The starting design is a 70-residue minibinder set against a fungal yippee-like protein.

Target: MGRPFLVFLDDSSTPFYACRACHTHLAKSDAVFSKAFQGRLGPAYLFDRVCNVEVGPSEERDLSTGLHVVADISCARCHAIVGWKYLFATEASQKYKEHRFILEKRSVTKERNVLDDSS

Starting design: SEEEEYYTNLGGQILFDGIMMFKTGFPVSEVREFLRRIRSNPKLRRAYEQGKKNYPELLRELEELLKENQ

In silico complex, binder last:
């Protein structure tokens, strides 16, 4: 088992989201596709791209908007579950979600690049 | 409350779903059918009404798309 190769997102002034448990970087704020989502544990954001996650086994979920196939995503460093990836959506109205990612707001923290305010 | 937040978020998602159907090339008839199905389900209808109150920008965009594609 090799060591994880982690991507770092703090090389610009753009804020990013990190794992709440271990602060591994998960997504830049400009990768947010929609903030109007409901997750399993509360509010969630839909992202075009995430990094430093492991994709778990696929499973069917019967959501309020129809049947989906999803896979939980977990932090690559600490393995905390942070959301899921949409793999397949049955309903035409939901197809745009395929291959996009949910991050649960309660599983992440928004972090700002410290270079903005340091003296 | 958690219940109000749930319906608000689900409502915003429904509005966004409708907008994305237009943006990915669905005809207006399919978007109207989607909205009809939403309104025929009491839980989804409640969410839709909550979303219209809390996401006026999404509602405006959806309504403009519906009008433009009549």
């Amino acid at each position: 088992m090799g060591r994880p190769f982690l991507v770092f997102l703090d090389d610009s002034s753009t804020p990013f989201y990190a794992c709440r448990a271990c602060h591994t970087h998960l997504a830049k704020s400009d990768a947010v596709f929609s903030k109007a989502f409901q997750g399993r544990l509360g509010p969630a954001y839909l992202f075009d791209r995430v990094c430093n996650v492991e994709v778990g086994p696929s499973e069917e979920r019967d959501l309020s908007t129809g049947l989906h196939v999803v896979a939980d995503i977990s932090c690559a460093r600490c393995h905390a579950i942070v959301g899921w990836k949409y793999l397949f959506a049955t309903e035409a109205s939901q197809k745009y979600k395929e291959h996009r990612f949910i991050l649960e707001k309660r599983s992440v923290t928004k972090e700002r690049n410290v270079l903005d305010d340091s003296s | 409350s958690e219940e109000e937040e749930y319906y608000t978020n689900l409502g915003g998602q429904i509005l966004f779903d409708g907008i994305m159907m237009f943006k990915t090339g669905f005809p207006v008839s399919e978007v109207r059918e989607f909205l009809r199905r939403i309104r025929s389900n009491p839980k989804l209808r409640r969410a839709y009404e909550q979303g219209k109150k809390n996401y006026p920008e999404l509602l405006r965009e959806l309504e403009e798309l519906l009008k433009e594609n009549q």

All structures and binding effects described here are computed, not measured.

The binder's first helix supplies most of the interface, running from target P43 and S64, past A36, F37 and Q38, to F33 and Y96. Binder F26, F34 and R37 meet the target's E91–S93 stretch, while K43 reaches target S64 and Y55 rests on target A36. Each round modifies the template, the best design so far.

## Round 1: L44Y

L44Y makes predicted binding much weaker. Binder L44, in helix 3, only grazes target S64, yet with tyrosine there the complex cannot be modelled reliably. The larger ring may not fit.

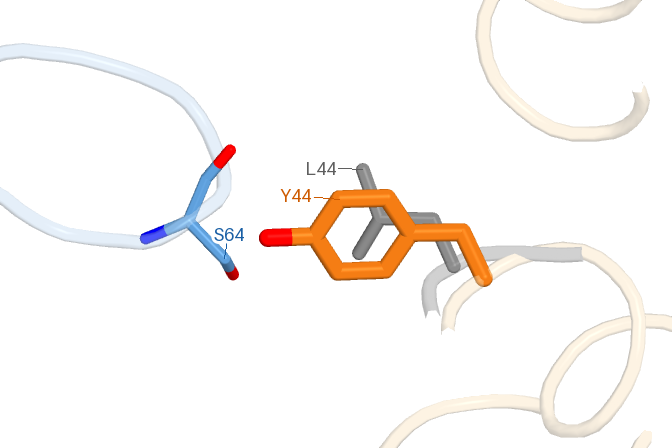
L44Y near target S64, with the old side chain gray, the new one orange and target residues blue. Only one of the repeated predictions is pictured each time, with dashes for its possible hydrogen bonds; the description keeps to bonds found in a majority of the models.

## Round 2: D17Y

D17Y is a far poorer predicted binder. The helix 1 aspartate hydrogen-bonds to target Q94 and Y96 and packs against the latter. The variant has no dependable pose, probably because a bulky ring cannot reproduce the short carboxylate's bonding geometry.

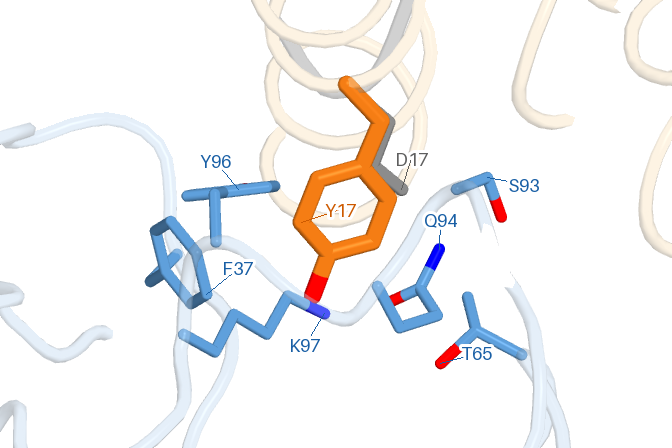
D17Y overlaid on the template's pose, with target Q94, Y96 and K97.

## Round 3: Q13I/F16I

Predicted binding is greatly reduced by Q13I/F16I. In helix 1, Q13 lies against target F37 and shares a backbone hydrogen bond with A36, while F16 contacts target F33, S34 and Y96. The variant's placement is uncertain. Lost aromatic packing or isoleucine's branched shape could be responsible.

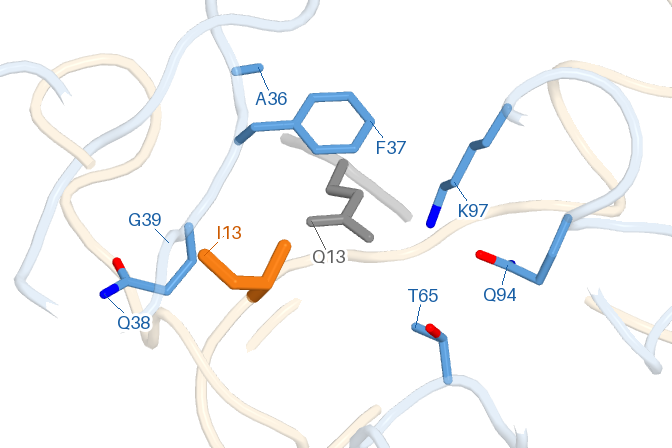
Q13I overlaid on the template's pose, with target A36, F37 and Q38.

## Round 4: F34Y/L44N

With F34Y/L44N, predicted binding is weaker. Binder F34, in helix 2, sits against target S93, and L44 skims target S64. Both replacements add polarity, which may disturb hydrophobic packing, and no reliable arrangement emerges.

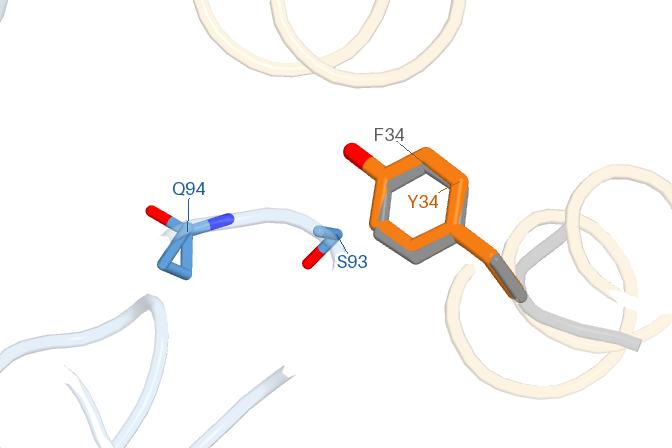
F34Y beside target S93 and Q94.

## Round 5: K43R

K43R leaves predicted binding essentially unchanged. The helix 3 lysine hydrogen-bonds to target S64, whereas arginine finds no lasting partner, suggesting that this bond contributes little. The starting design remains the template.

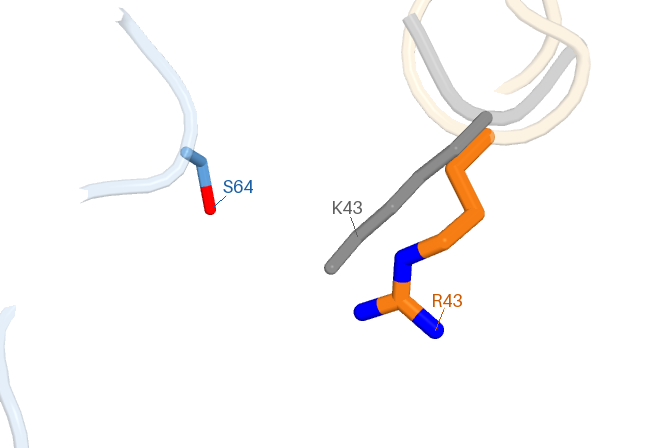
K43R near target S64.

## Round 6: E5Q/F34G

E5Q/F34G gives much weaker predicted binding. The template's E5, in helix 1, leans on target P43, and its F34 covers target S93. The variant's position is unresolved. Glycine removes a packing ring and may loosen helix 2, but the lost glutamate charge could also matter.

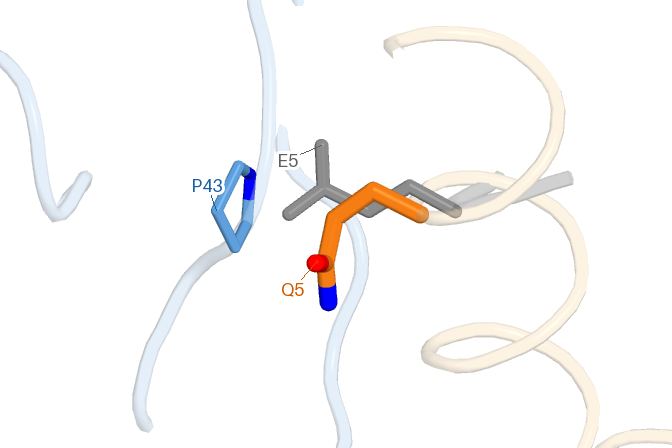
E5Q beside target P43.

## Round 7: M20L/R37E

M20L/R37E is a much poorer predicted binder. M20, in helix 1, packs against target F33 and Y96, and R37, in helix 2, forms a salt bridge with target E91. No convincing pose remains. Charge reversal could repel E91, and branched leucine may fit the rings less well than flexible methionine.

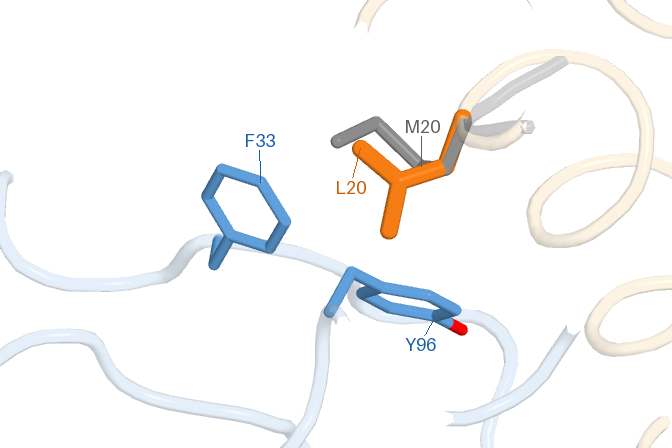
M20L overlaid on the template's pose, with target F33 and Y96.

## Round 8: M20Q/F34Y

Predicted binding falls sharply with M20Q/F34Y. An amide replaces the greasy methionine that touches target F33 and Y96, and the ring at target S93 gains a hydroxyl. The binder no longer docks reliably, perhaps because the aromatic patch suits a nonpolar partner, though neither replacement is isolated.

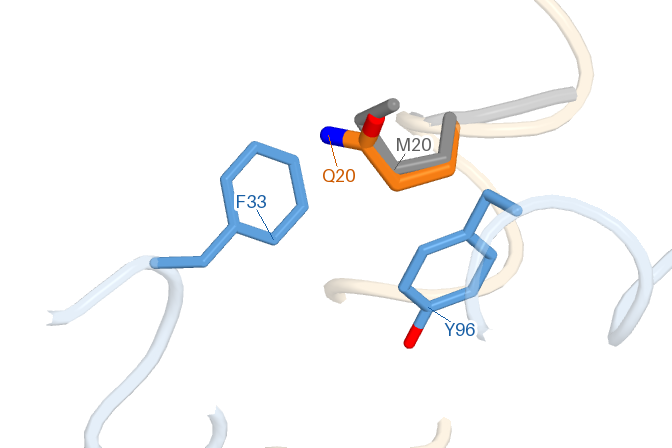
M20Q with target F33 and Y96.

## Round 9: F26I/Y55V

F26I/Y55V improves predicted binding and becomes the template. Both positions lie in binder loops. I26 keeps phenylalanine's contact with target A92, whereas V55 gives up tyrosine's packing on target A36. Binder Y6 also loses its hydrogen bond to target S64. These contacts do not explain the gain, which cannot be assigned to either replacement.

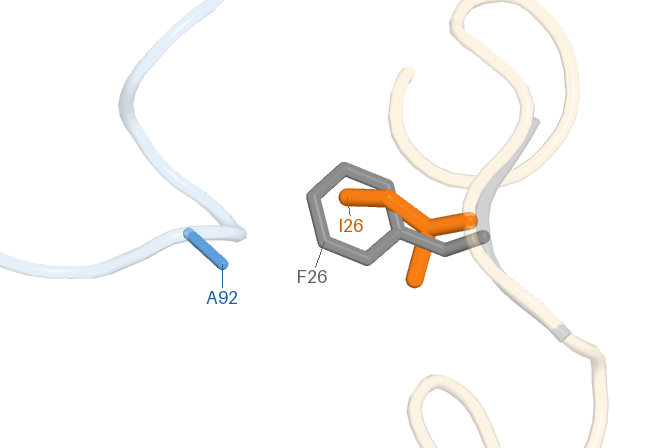
F26I against target A92.

## Round 10: Q13E

With Q13E, predicted binding is much stronger, and the replacement is carried forward. Glutamate keeps this helix 1 position's backbone bond to target A36 and its packing on F37. It adds a hydrogen bond to the backbone of target Q38 and a salt bridge with target K97.

Elsewhere, binder D17 now also pairs with K97, Y6 regains its bond to target S64, and N9 picks up packing on target P43. Glutamate has nearly the shape of glutamine, so it probably preserves the fit while supplying a charge that complements the lysine.

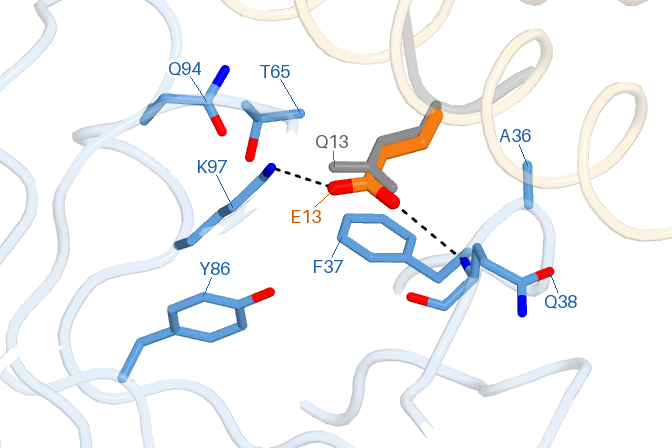
Q13E among target A36, F37, Q38 and K97.

## Round 11: L10S/R37L

L10S/R37L greatly weakens predicted binding. L10, in helix 1, rests on target S64, and R37 pairs with target E91. Serine offers little packing surface and leucine cannot form a salt bridge, so either might account for the poorly defined complex.

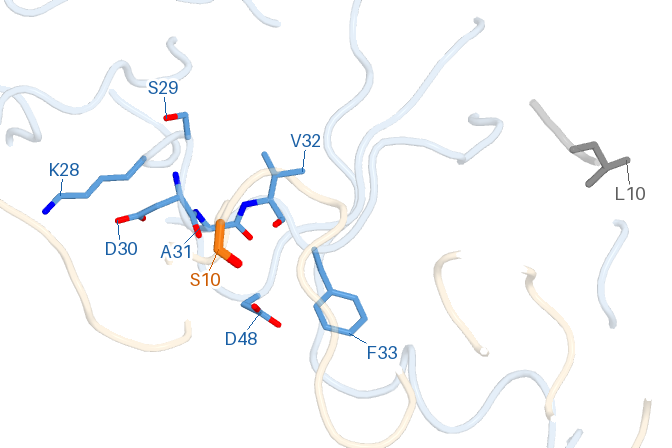
L10S overlaid on the template's pose, with target K28–F33 and D48.

## Round 12: E5L

E5L is a far poorer predicted binder. Glutamate packs against target P43, and although leucine might seem a good neighbor for proline, the pose becomes unreliable. Packing alone does not explain this; charge or polarity near the start of helix 1 may matter.

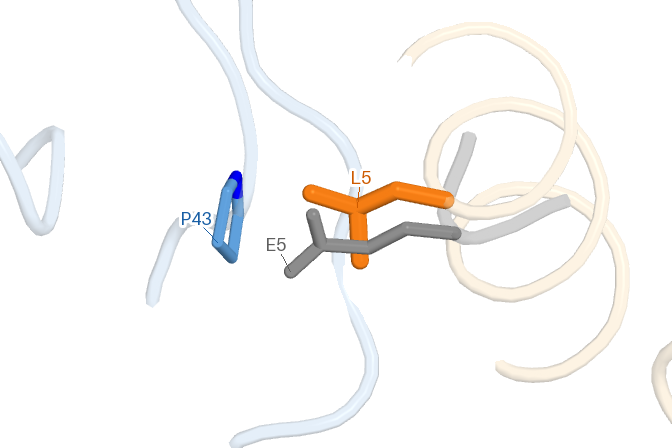
E5L overlaid on the template's pose, beside target P43.

## Round 13: L58W

Predicted binding is reduced by L58W. The helix 4 leucine just brushes target A36. Tryptophan packs against it, but binder L44 loses the contact it now makes with target S64. The large ring may shift the binder, costing more than it gains.

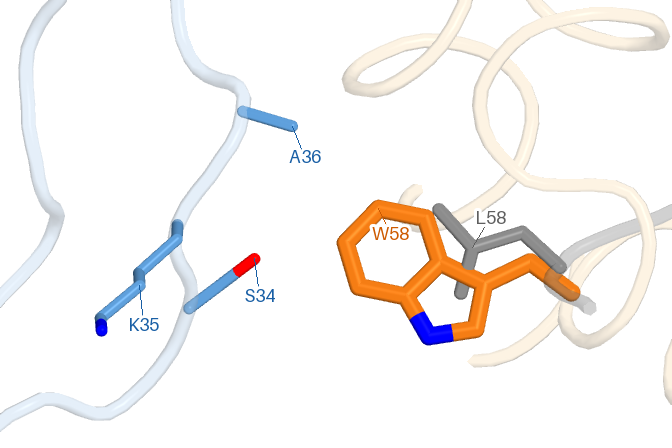
L58W with target S34, K35 and A36.

## Round 14: E5M/L10S

For E5M/L10S, predicted binding is much weaker. The replacements remove the acid beside target P43 and shorten the side chain on target S64, leaving no trustworthy pose. This is consistent with rounds 11 and 12, but does not separate the two effects.

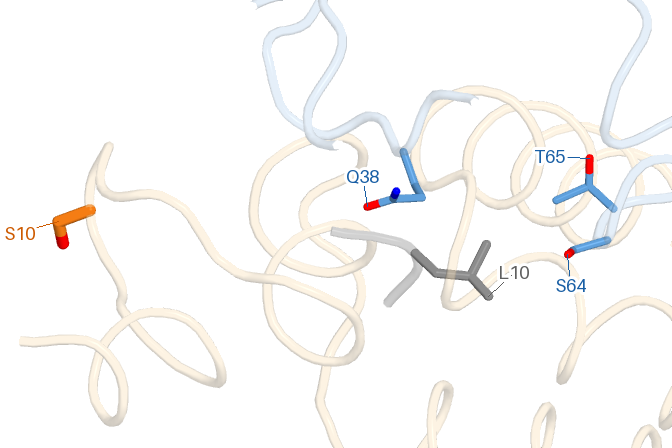
L10S overlaid on the template's pose, with target Q38, S64 and T65.

## Round 15: D17L/L58R

D17L/L58R is a much poorer predicted binder. Leucine cannot make aspartate's hydrogen bonds to target Q94 and Y96 or its salt bridge with K97, and arginine brings charge to a marginal contact with target A36. The binder's placement is uncertain. Round 2 makes losing D17 a plausible cause, though L58R may contribute.

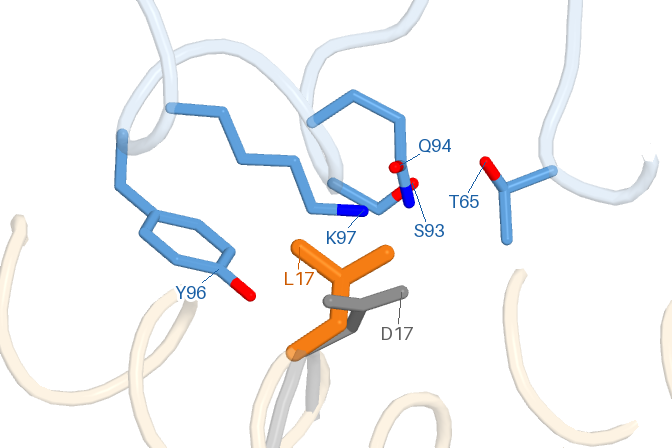
D17L overlaid on the template's pose, with target Q94, Y96 and K97.

## Round 16: E30Q/F34Y

E30Q/F34Y reduces predicted binding greatly. In helix 2, neither E30 nor Q30 holds a persistent target contact, and Y34 packs against target S93 as phenylalanine did. The contacts leave the loss unexplained. Every variant containing F34Y fares worse, but each carries another replacement.

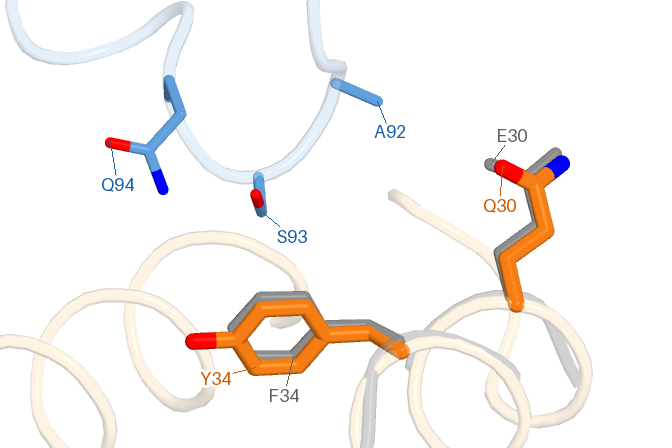
E30Q/F34Y near target A92, S93 and Q94.

## The resulting design

The best design is the round 10 template, carrying Q13E/F26I/Y55V. Its predicted binding is much stronger than the starting design's, and its interface is modelled with confidence.

Final design: SEEEEYYTNLGGEILFDGIMMFKTGIPVSEVREFLRRIRSNPKLRRAYEQGKKNVPELLRELEELLKENQ

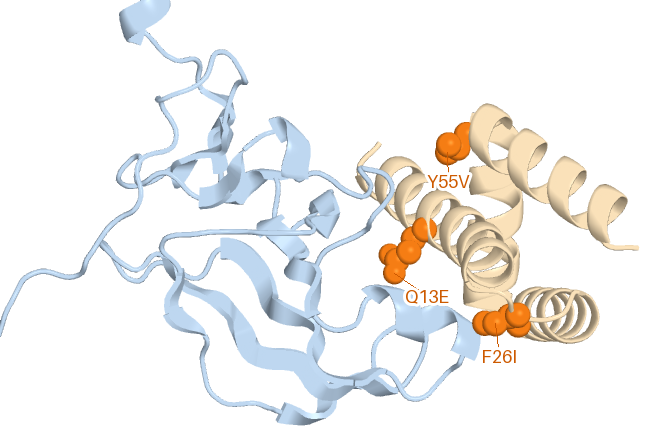
The final complex, with the target pale blue, the binder pale orange and side chains that differ from the start as orange spheres.

The predictions favor a first helix with glutamate at position 13 and aspartate at 17, both paired with target K97, and with D17 also bonding to target Q94 and Y96. They also favor keeping glutamate at 5, beside target P43. Each of these preferences is supported by a single replacement. Binder Y6 and N9, never varied, add hydrogen bonds to target S64 and Q38.

Paired replacements suggest, less firmly, keeping binder F16 and M20 against target F33 and Y96, L10 on target S64, F34 on target S93, and a positive R37 opposite target E91. The smaller aliphatic residues I26 and V55 are favored as a pair, and position 43 accepts lysine or arginine.

The models argue against removing the acids of helix 1, making the hydrophobic contacts polar, or putting large aromatic rings at binder positions 44 and 58, even where a ring adds a contact.